Mutations in a nanobody designed against an Actinomycetes cyclase

The target was a cyclase from Actinomycetes, possibly a single domain of it: MFALQIEHAVKDFDMWKAVFDRDPADRAGSGVVAYRIGRPVEDEKYIVVELDFERRDQAEAFLAKLRSSVWDSPDVAPALAGSPQTRVIELVR

The starting nanobody, numbered sequentially rather than by an antibody scheme, was: QLQLVESGGGLVQAGGSMRLSCAASRNIGFDMMGWHRQAPGKQRELVAKIVGDSTDYADSVKGRFTISRDNTKNTVYLQMNSLKVEDTAVYYCAALSWLSAGAYWGQGTQVTVSS

A model of the two together, with the target as the first chain:
């Protein structure tokens, strides 16, 4: 079992959630089997999303789809300027 | 960064039609795209939005305005029919992604409806 973690600042959680819930990237069709959304207890203007996949290649393909379509100018470092931070992890028992 | 450029505004007689365009600097297929307007002395208001195949409209424009997009051209449109003097405003294109901190806005295009 593998997960894609995504986190970034948001200016308006309810607006963010409305777009997320419409699922424009097709999470289920991309192999996401479960997900969870969190916010730091002390920072409600920041989101943490974890998306679960059965295989590593599914998680990496979904991340590549997101990168190609919606984020990251080549001229902006993703981790520093309000761009999403991402990580693919193996879920161990 | 996402850049949005509106075009197509101008002067039109009441009862007329006009189409606004919003050209995006990247693929917008995963974004919620919208048109907002701001009349003199009023707050900016949502006019129409589109995400995936879903569209939604302000009550004041339902049946008269149509939002659409062409993802192959990275462009969103607002078709405005049966225009009224009260539709006079600066019209702004907006984009919101669940992968960004906030919305991106265009510079706006003026629409003036004369009686």
């Amino acid at each position: 079992m593998f997960a894609l973690q995504i986190e970034h600042a948001v200016k308006d959680f309810d607006m963010w959630k409305a777009v997320f819930d419409r699922d424009p990237a097709d999470r289920a069709g991309s192999g996401v089997v479960a997900y969870r959304i969190g916010r730091p207890v002390e920072d409600e203007k920041y989101i943490v999303v974890e998306l679960d996949f059965e295989r590593r290649d599914q998680a990496e393909a979904f991340l590549a789809k997101l990168r190609s379509s919606v984020w990251d100018s080549p001229d902006v470092a993703p981790a520093l300027a309000g761009s999403p931070q991402t990580r693919v992890i193996e879920l161990v028992r | 960064q996402l850049q949005l450029v509106e075009s197509g505004g101008g002067l039109v007689q009441a009862g007329g039609s006009m189409r606004l365009s919003c050209a995006a600097s990247r693929n917008i297929g995963f974004d919620m795209m919208g048109w907002h307007r701001q009349a003199p002395g009023k707050q900016r208001e949502l006019v129409a939005k589109i995400v995936g195949d879903s569209t939604d409209y302000a009550d004041s424009v339902k049946g008269r305005f149509t939002i659409s997009r062409d993802n192959t051209k990275n462009t969103v449109y607002l078709q405005m029919n049966s225009l009224k003097v009260e539709d006079t405003a600066v019209y702004y294109c907006a984009a919101l992604s669940w992968l960004s901190a906030g919305a991106y806005w265009g510079q706006g295009t003026q629409v003036t409806v004369s009686s």

All structures and effects on binding described here were computed, not measured.

The first trial scored the V51I variant, and the predicted effect was inconsequential. The binder's valine, in CDR2, rested against target R22 and P24, and isoleucine met the same residues. Its extra methyl group apparently found nothing new to cover, so the starting design remained the incumbent.

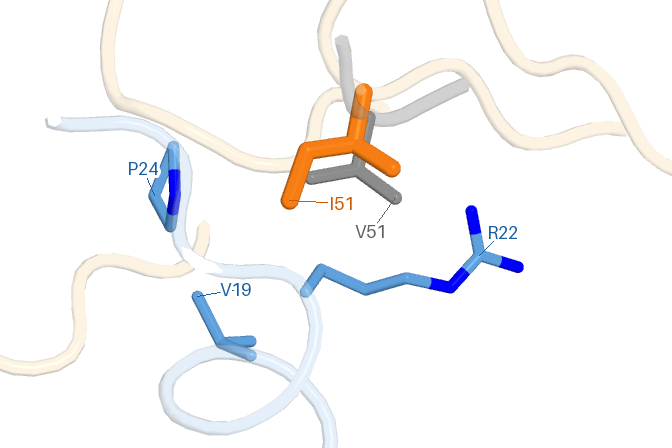
V51I beside target V19, R22 and P24, with the old side chain in gray, the new one in orange and target residues in blue. The close-ups each come from a single predicted structure, whose polar contacts are dashed; the text goes by what most predictions agree on, which may be fewer bonds.

The A101G mutant, in CDR3, was predicted to bind far more avidly than the incumbent. Alanine had made a backbone hydrogen bond with target K11, whereas glycine only grazed target D12, M15 and W16, and the pose shifted. Binder D56 gained a salt bridge with target R22, binder W98 reached target V70, and binder L99 reached target H8. In exchange, binder R26 left target S69 and V70, and W98 left target I6. Removing the methyl group probably let the loop settle differently. A101G was carried forward.

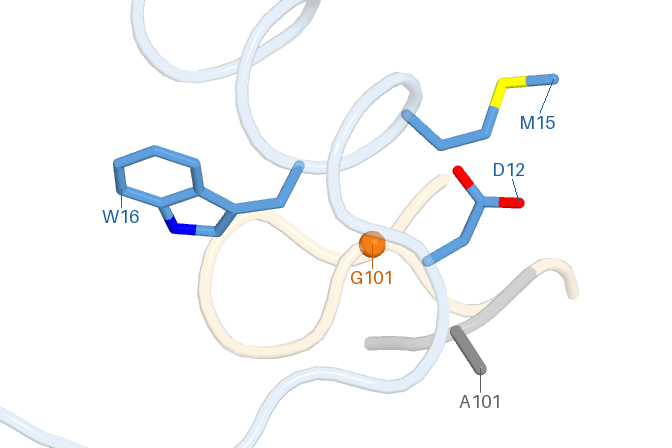
A101G near target D12, M15 and W16, with the old binder laid onto the new pose.

With L99F swapped into CDR3, the nanobody ended up a stronger binder in the prediction. Leucine had lain against target H8, V70 and W71. Phenylalanine kept those partners and added target V76 and P84, suggesting that its ring filled this largely nonpolar patch more completely. L99F joined A101G in the incumbent.

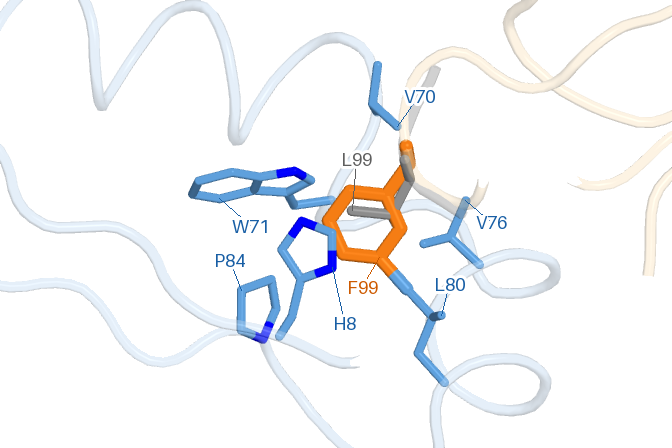
L99F among target H8, V70, W71, V76, L80 and P84.

The paired changes F30Y and F99V seemed to hurt predicted binding. In CDR1, tyrosine kept the contacts of F30 with target P24, A25, S69 and V70 but lost K65. In CDR3, valine still touched target V70, W71 and V76 but fell short of H8 and P84. An underfilled patch was a plausible cause, though neither mutation was tried alone. Both were dropped.

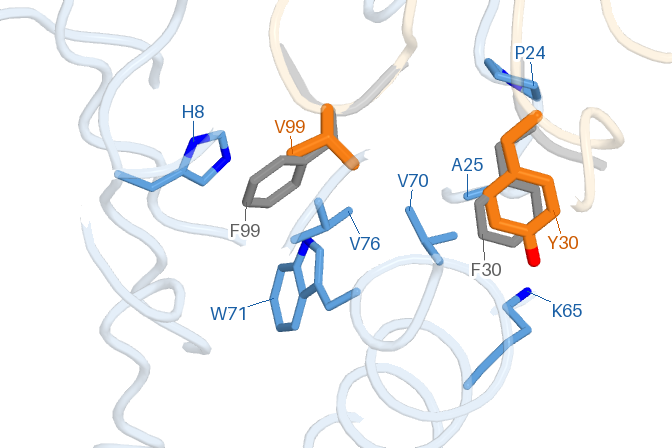
F30Y and F99V with target H8, P24, A25, K65, V70, W71 and V76.

The computed verdict on G101V was strongly detrimental. Glycine had sat lightly against target D12, M15 and W16, and with valine the binder could no longer be placed reliably. There were thus no new contacts to interpret, but a branched side chain probably did not fit where even alanine had done much worse than glycine. G101 stayed.

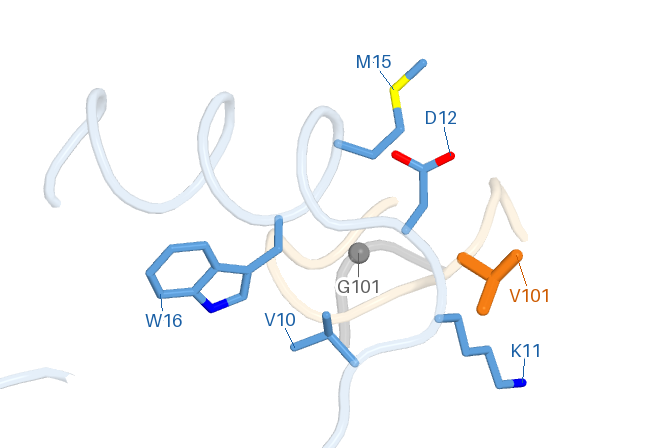
G101V laid onto the earlier design's pose, near target V10, K11, D12, M15 and W16.

The V51A mutant was expected to bind less avidly than the incumbent. Alanine still met target R22 but lost P24, and a new contact between binder M32 and target R22 did not make up the difference. Together with the neutral isoleucine result, this suggested that position 51 needed enough nonpolar bulk to reach the proline ring. Valine was kept.

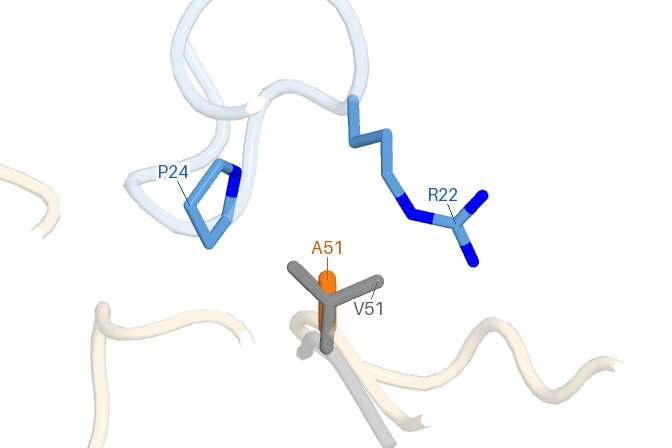
V51A beside target R22 and P24.

Swapping in D56Y left a much weaker predicted binder. The CDR2 aspartate had formed a salt bridge with target R22, while tyrosine found no lasting partner, and the hydrogen bond from binder S54 to that arginine disappeared too. A bulky neutral ring was presumably a poor substitute for a carboxylate facing a positive charge. The incumbent kept D56.

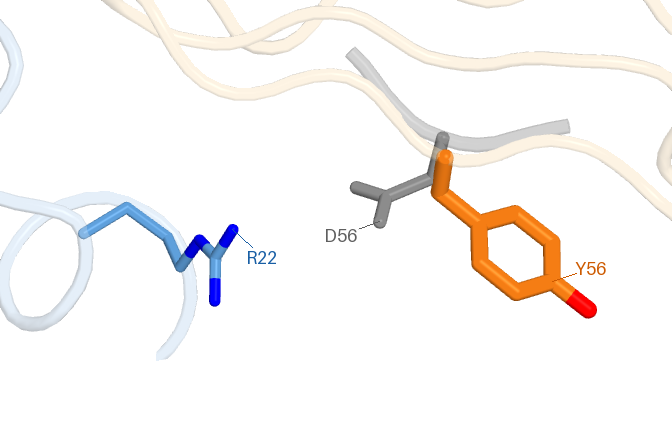
D56Y beside target R22.

The S100Y change, in CDR3, appeared to hurt modelled binding. Serine had made backbone-to-backbone hydrogen bonds with target K11 and D12, and tyrosine retained only the bond to K11. Its ring lay against target V76, which binder F99 no longer touched, while binder A103 picked up target M15. The added packing apparently did not repay the disturbed backbone pairing, and the mutation was discarded.

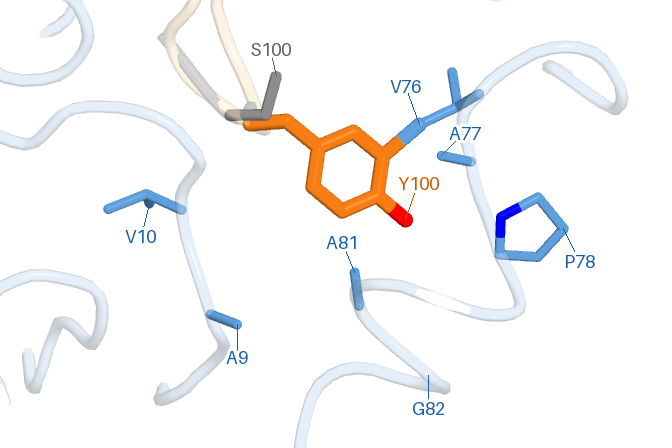
S100Y with target A9, V10, V76, A77, P78, A81 and G82.

Scoring the G101L variant predicted a large loss. The light contact of glycine with target D12, M15 and W16 gave way to a complex with no dependable arrangement. Leucine branches farther from the backbone than valine, so the similar result suggested that bulk itself was the difficulty. The incumbent was unchanged.

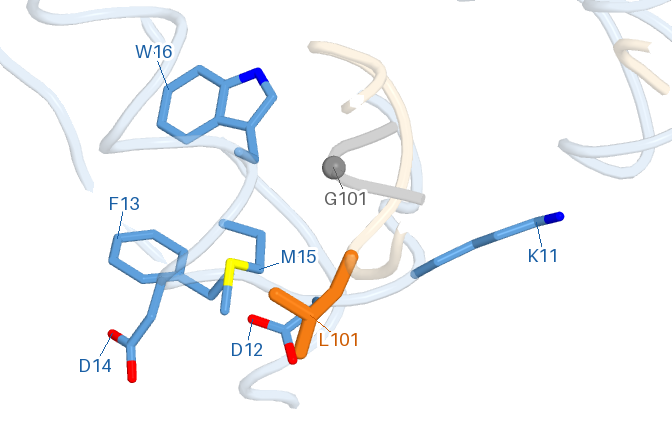
G101L laid onto the earlier design's pose, alongside target K11 through W16.

The F99W mutant was predicted to bind far less avidly than the incumbent. Tryptophan preserved the contacts with target H8, V70, V76 and P84 but lost target W71. The larger indole may have been unable to sit as the phenyl ring did, although so modest a change in contacts did not fully explain so large a drop. F99 was retained.

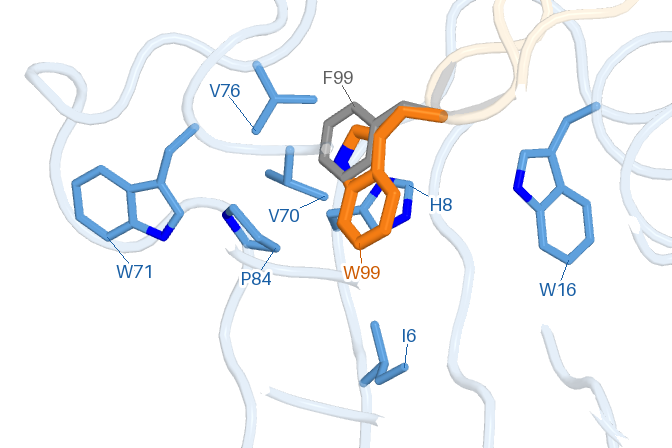
F99W among target I6, H8, W16, V70, W71, V76 and P84.

With G101Y swapped in, the design came out a far weaker binder in the calculation. Glycine had just reached target D12, M15 and W16, whereas tyrosine left the binder's position on the target uncertain. An aromatic ring thus fared no better than valine or leucine, consistent with this part of CDR3 having no room for a side chain. The incumbent kept its glycine.

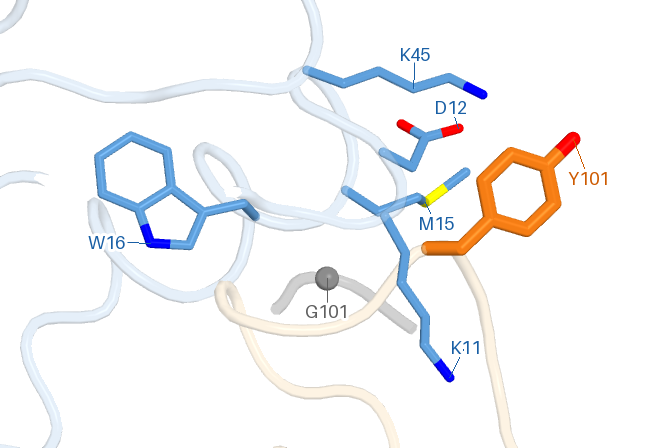
G101Y laid onto the earlier design's pose, near target K11, D12, M15, W16 and K45.

The N27L change, in CDR1, seemed to hurt predicted binding badly. Asparagine had only brushed target S69, yet the leucine variant had no trustworthy placement on the target. That faint contact did not account for the result. The polar amide may have helped shape the loop, and it was kept.

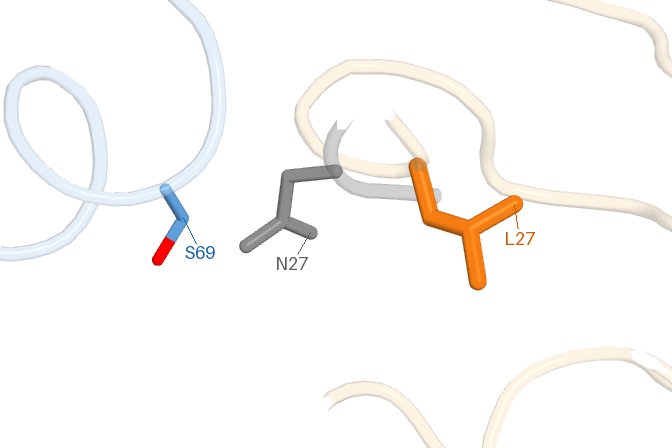
N27L laid onto the earlier design's pose, near target S69.

The F30L variant was scored, and the computed effect was inconsequential. Leucine covered target P24, A25, S69 and V70 as phenylalanine had, giving up only K65. Neither an aromatic ring nor the K65 contact therefore looked essential at this CDR1 position. With no gain, the incumbent kept F30.

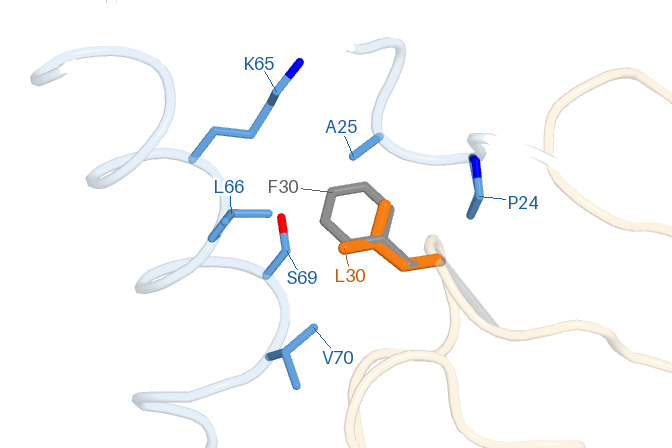
F30L with target P24, A25, K65, L66, S69 and V70.

The mutant combining D56I and G102Q was expected to bind much less avidly than the incumbent. Isoleucine replaced the salt bridge to target R22 with a glancing contact. In CDR3, glutamine leaned on target K11, which glycine had scarcely reached, and binder Y104 lost its hydrogen bond to that lysine. Losing the charge echoed D56Y, but the trial could not divide the blame. Neither mutation was kept.

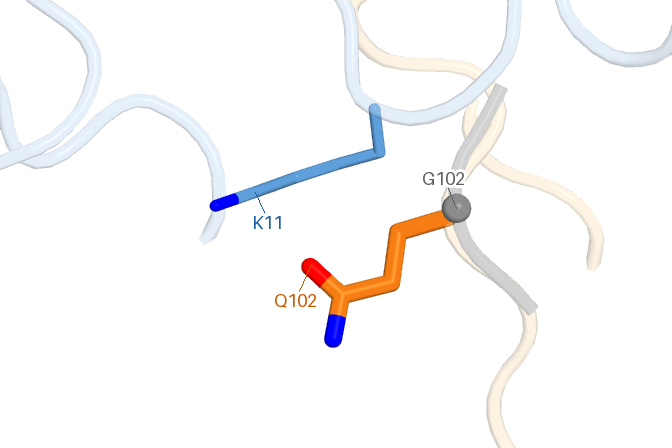
G102Q beside target K11.

Swapping in L96H and S100L together gave a far weaker predicted binder. Binder L96 had covered target M15 and V19, and binder S100 had paired with the backbone of target K11 and D12. The variant could not be positioned with confidence. A polar histidine may have suited the greasy helix face poorly, but either CDR3 mutation could have been responsible, and both were set aside.

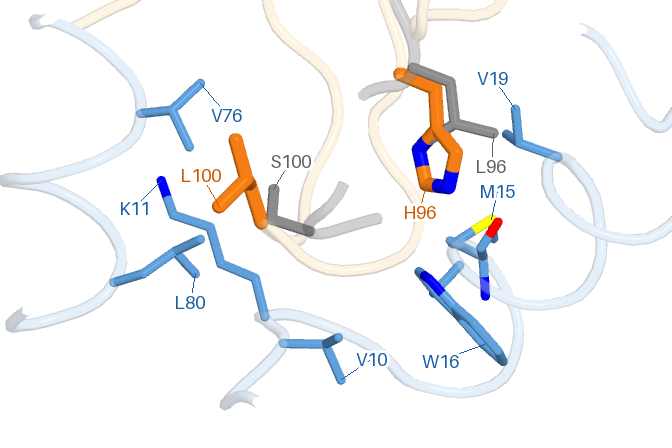
L96H and S100L laid onto the earlier design's pose, with target V10, K11, M15, W16, V19, V76 and L80.

The V51L and F99L changes together appeared to hurt modelled binding greatly. Valine had touched target R22 and P24, and phenylalanine the patch around target H8 and W71, but the variant yielded no reliable complex. F99L undid an earlier gain and probably explained part of the loss. The differently branched leucine at position 51 may have added to it, though it was never tried alone. The incumbent stood.

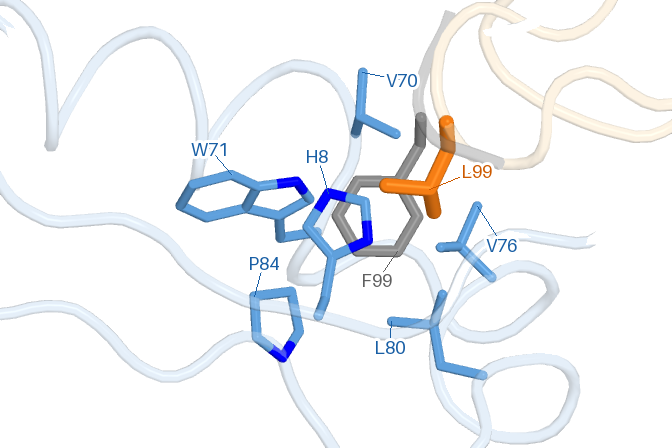
F99L among target H8, V70, W71, V76, L80 and P84.

A variant carrying S54D and S100D was scored, and the predicted effect was beneficial. In CDR2, the hydrogen bond from position 54 to target R22 became a salt bridge. In CDR3, aspartate preserved the backbone bonds to target K11 and D12 and added packing against target V10 and K11. Each put a negative charge near a basic target residue, a plausible benefit, although their separate contributions were unknown. Both were carried forward.

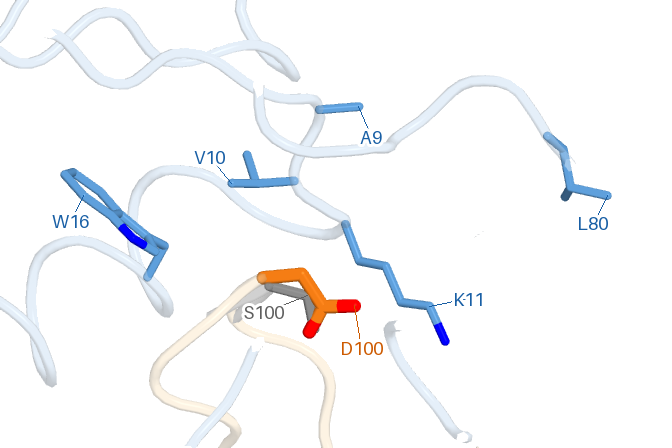
S100D with target A9, V10, K11, W16 and L80.

The G29I mutant, in CDR1, was predicted to bind more avidly than the incumbent. Neither glycine nor isoleucine held any steady contact with the target. Elsewhere, binder N27 gained hydrogen bonds to the backbone of target S69 and, through its own backbone, to target D75, while binder W98 reached target W71. Binder F30 lost target K65, and binder F99 lost target V70. The effect looked indirect, perhaps because replacing a flexible glycine favored a better loop shape. G29I was kept.

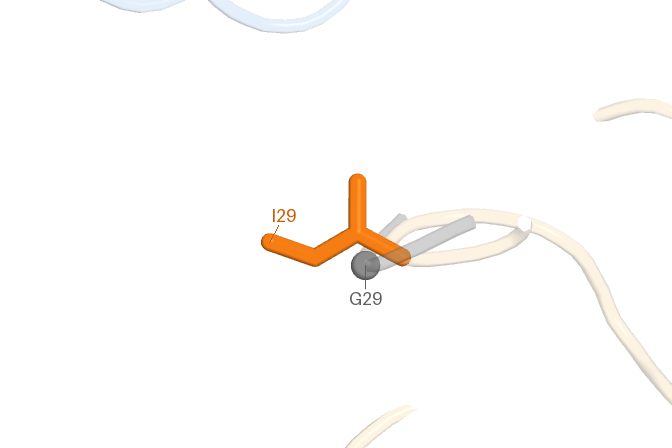
G29I, with no target residue close enough to be drawn.

The best design overall carried G29I, S54D, L99F, S100D and A101G. It was predicted to bind far better than the start, with a confidently modelled interface, and its sequence was: QLQLVESGGGLVQAGGSMRLSCAASRNIIFDMMGWHRQAPGKQRELVAKIVGDDTDYADSVKGRFTISRDNTKNTVYLQMNSLKVEDTAVYYCAALSWFDGGAYWGQGTQVTVSS

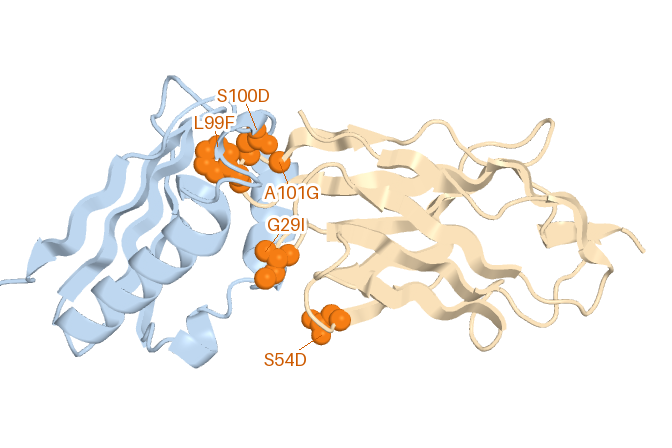
The whole final complex, with the target in pale blue, the binder in pale orange and the side chains that differ from the start as orange spheres.

The predictions favored a binder built around a closely fitted CDR3. Binder L96 covered target M15 and V19, and binder W98, which was never varied, lay against target V19, P24, L66, V70 and W71 with a backbone hydrogen bond to target W16. Position 99 did best as phenylalanine, which finally met target H8, W71, L80 and P84. Leucine seemed too small there and tryptophan too large. Position 100 suited a small polar or acidic residue that preserved backbone pairing with target K11 and D12. Position 101 called for glycine, with alanine, valine, leucine and tyrosine all far behind.

In CDR2, the predictions favored negative charge near target R22 and valine or isoleucine at position 51 to reach target P24. The salt bridge from binder D56 persisted in the final model, whereas that from binder D54 was no longer evident, and binder K49 left a like charge close to the same arginine. In CDR1, they favored asparagine at 27 for hydrogen bonds to target S69 and D75, isoleucine over glycine at 29, and either phenylalanine or leucine at 30. They argued against adding a side chain at 101, putting a bulky one at 100, shortening 51, or replacing D56 or N27 with a hydrophobic residue.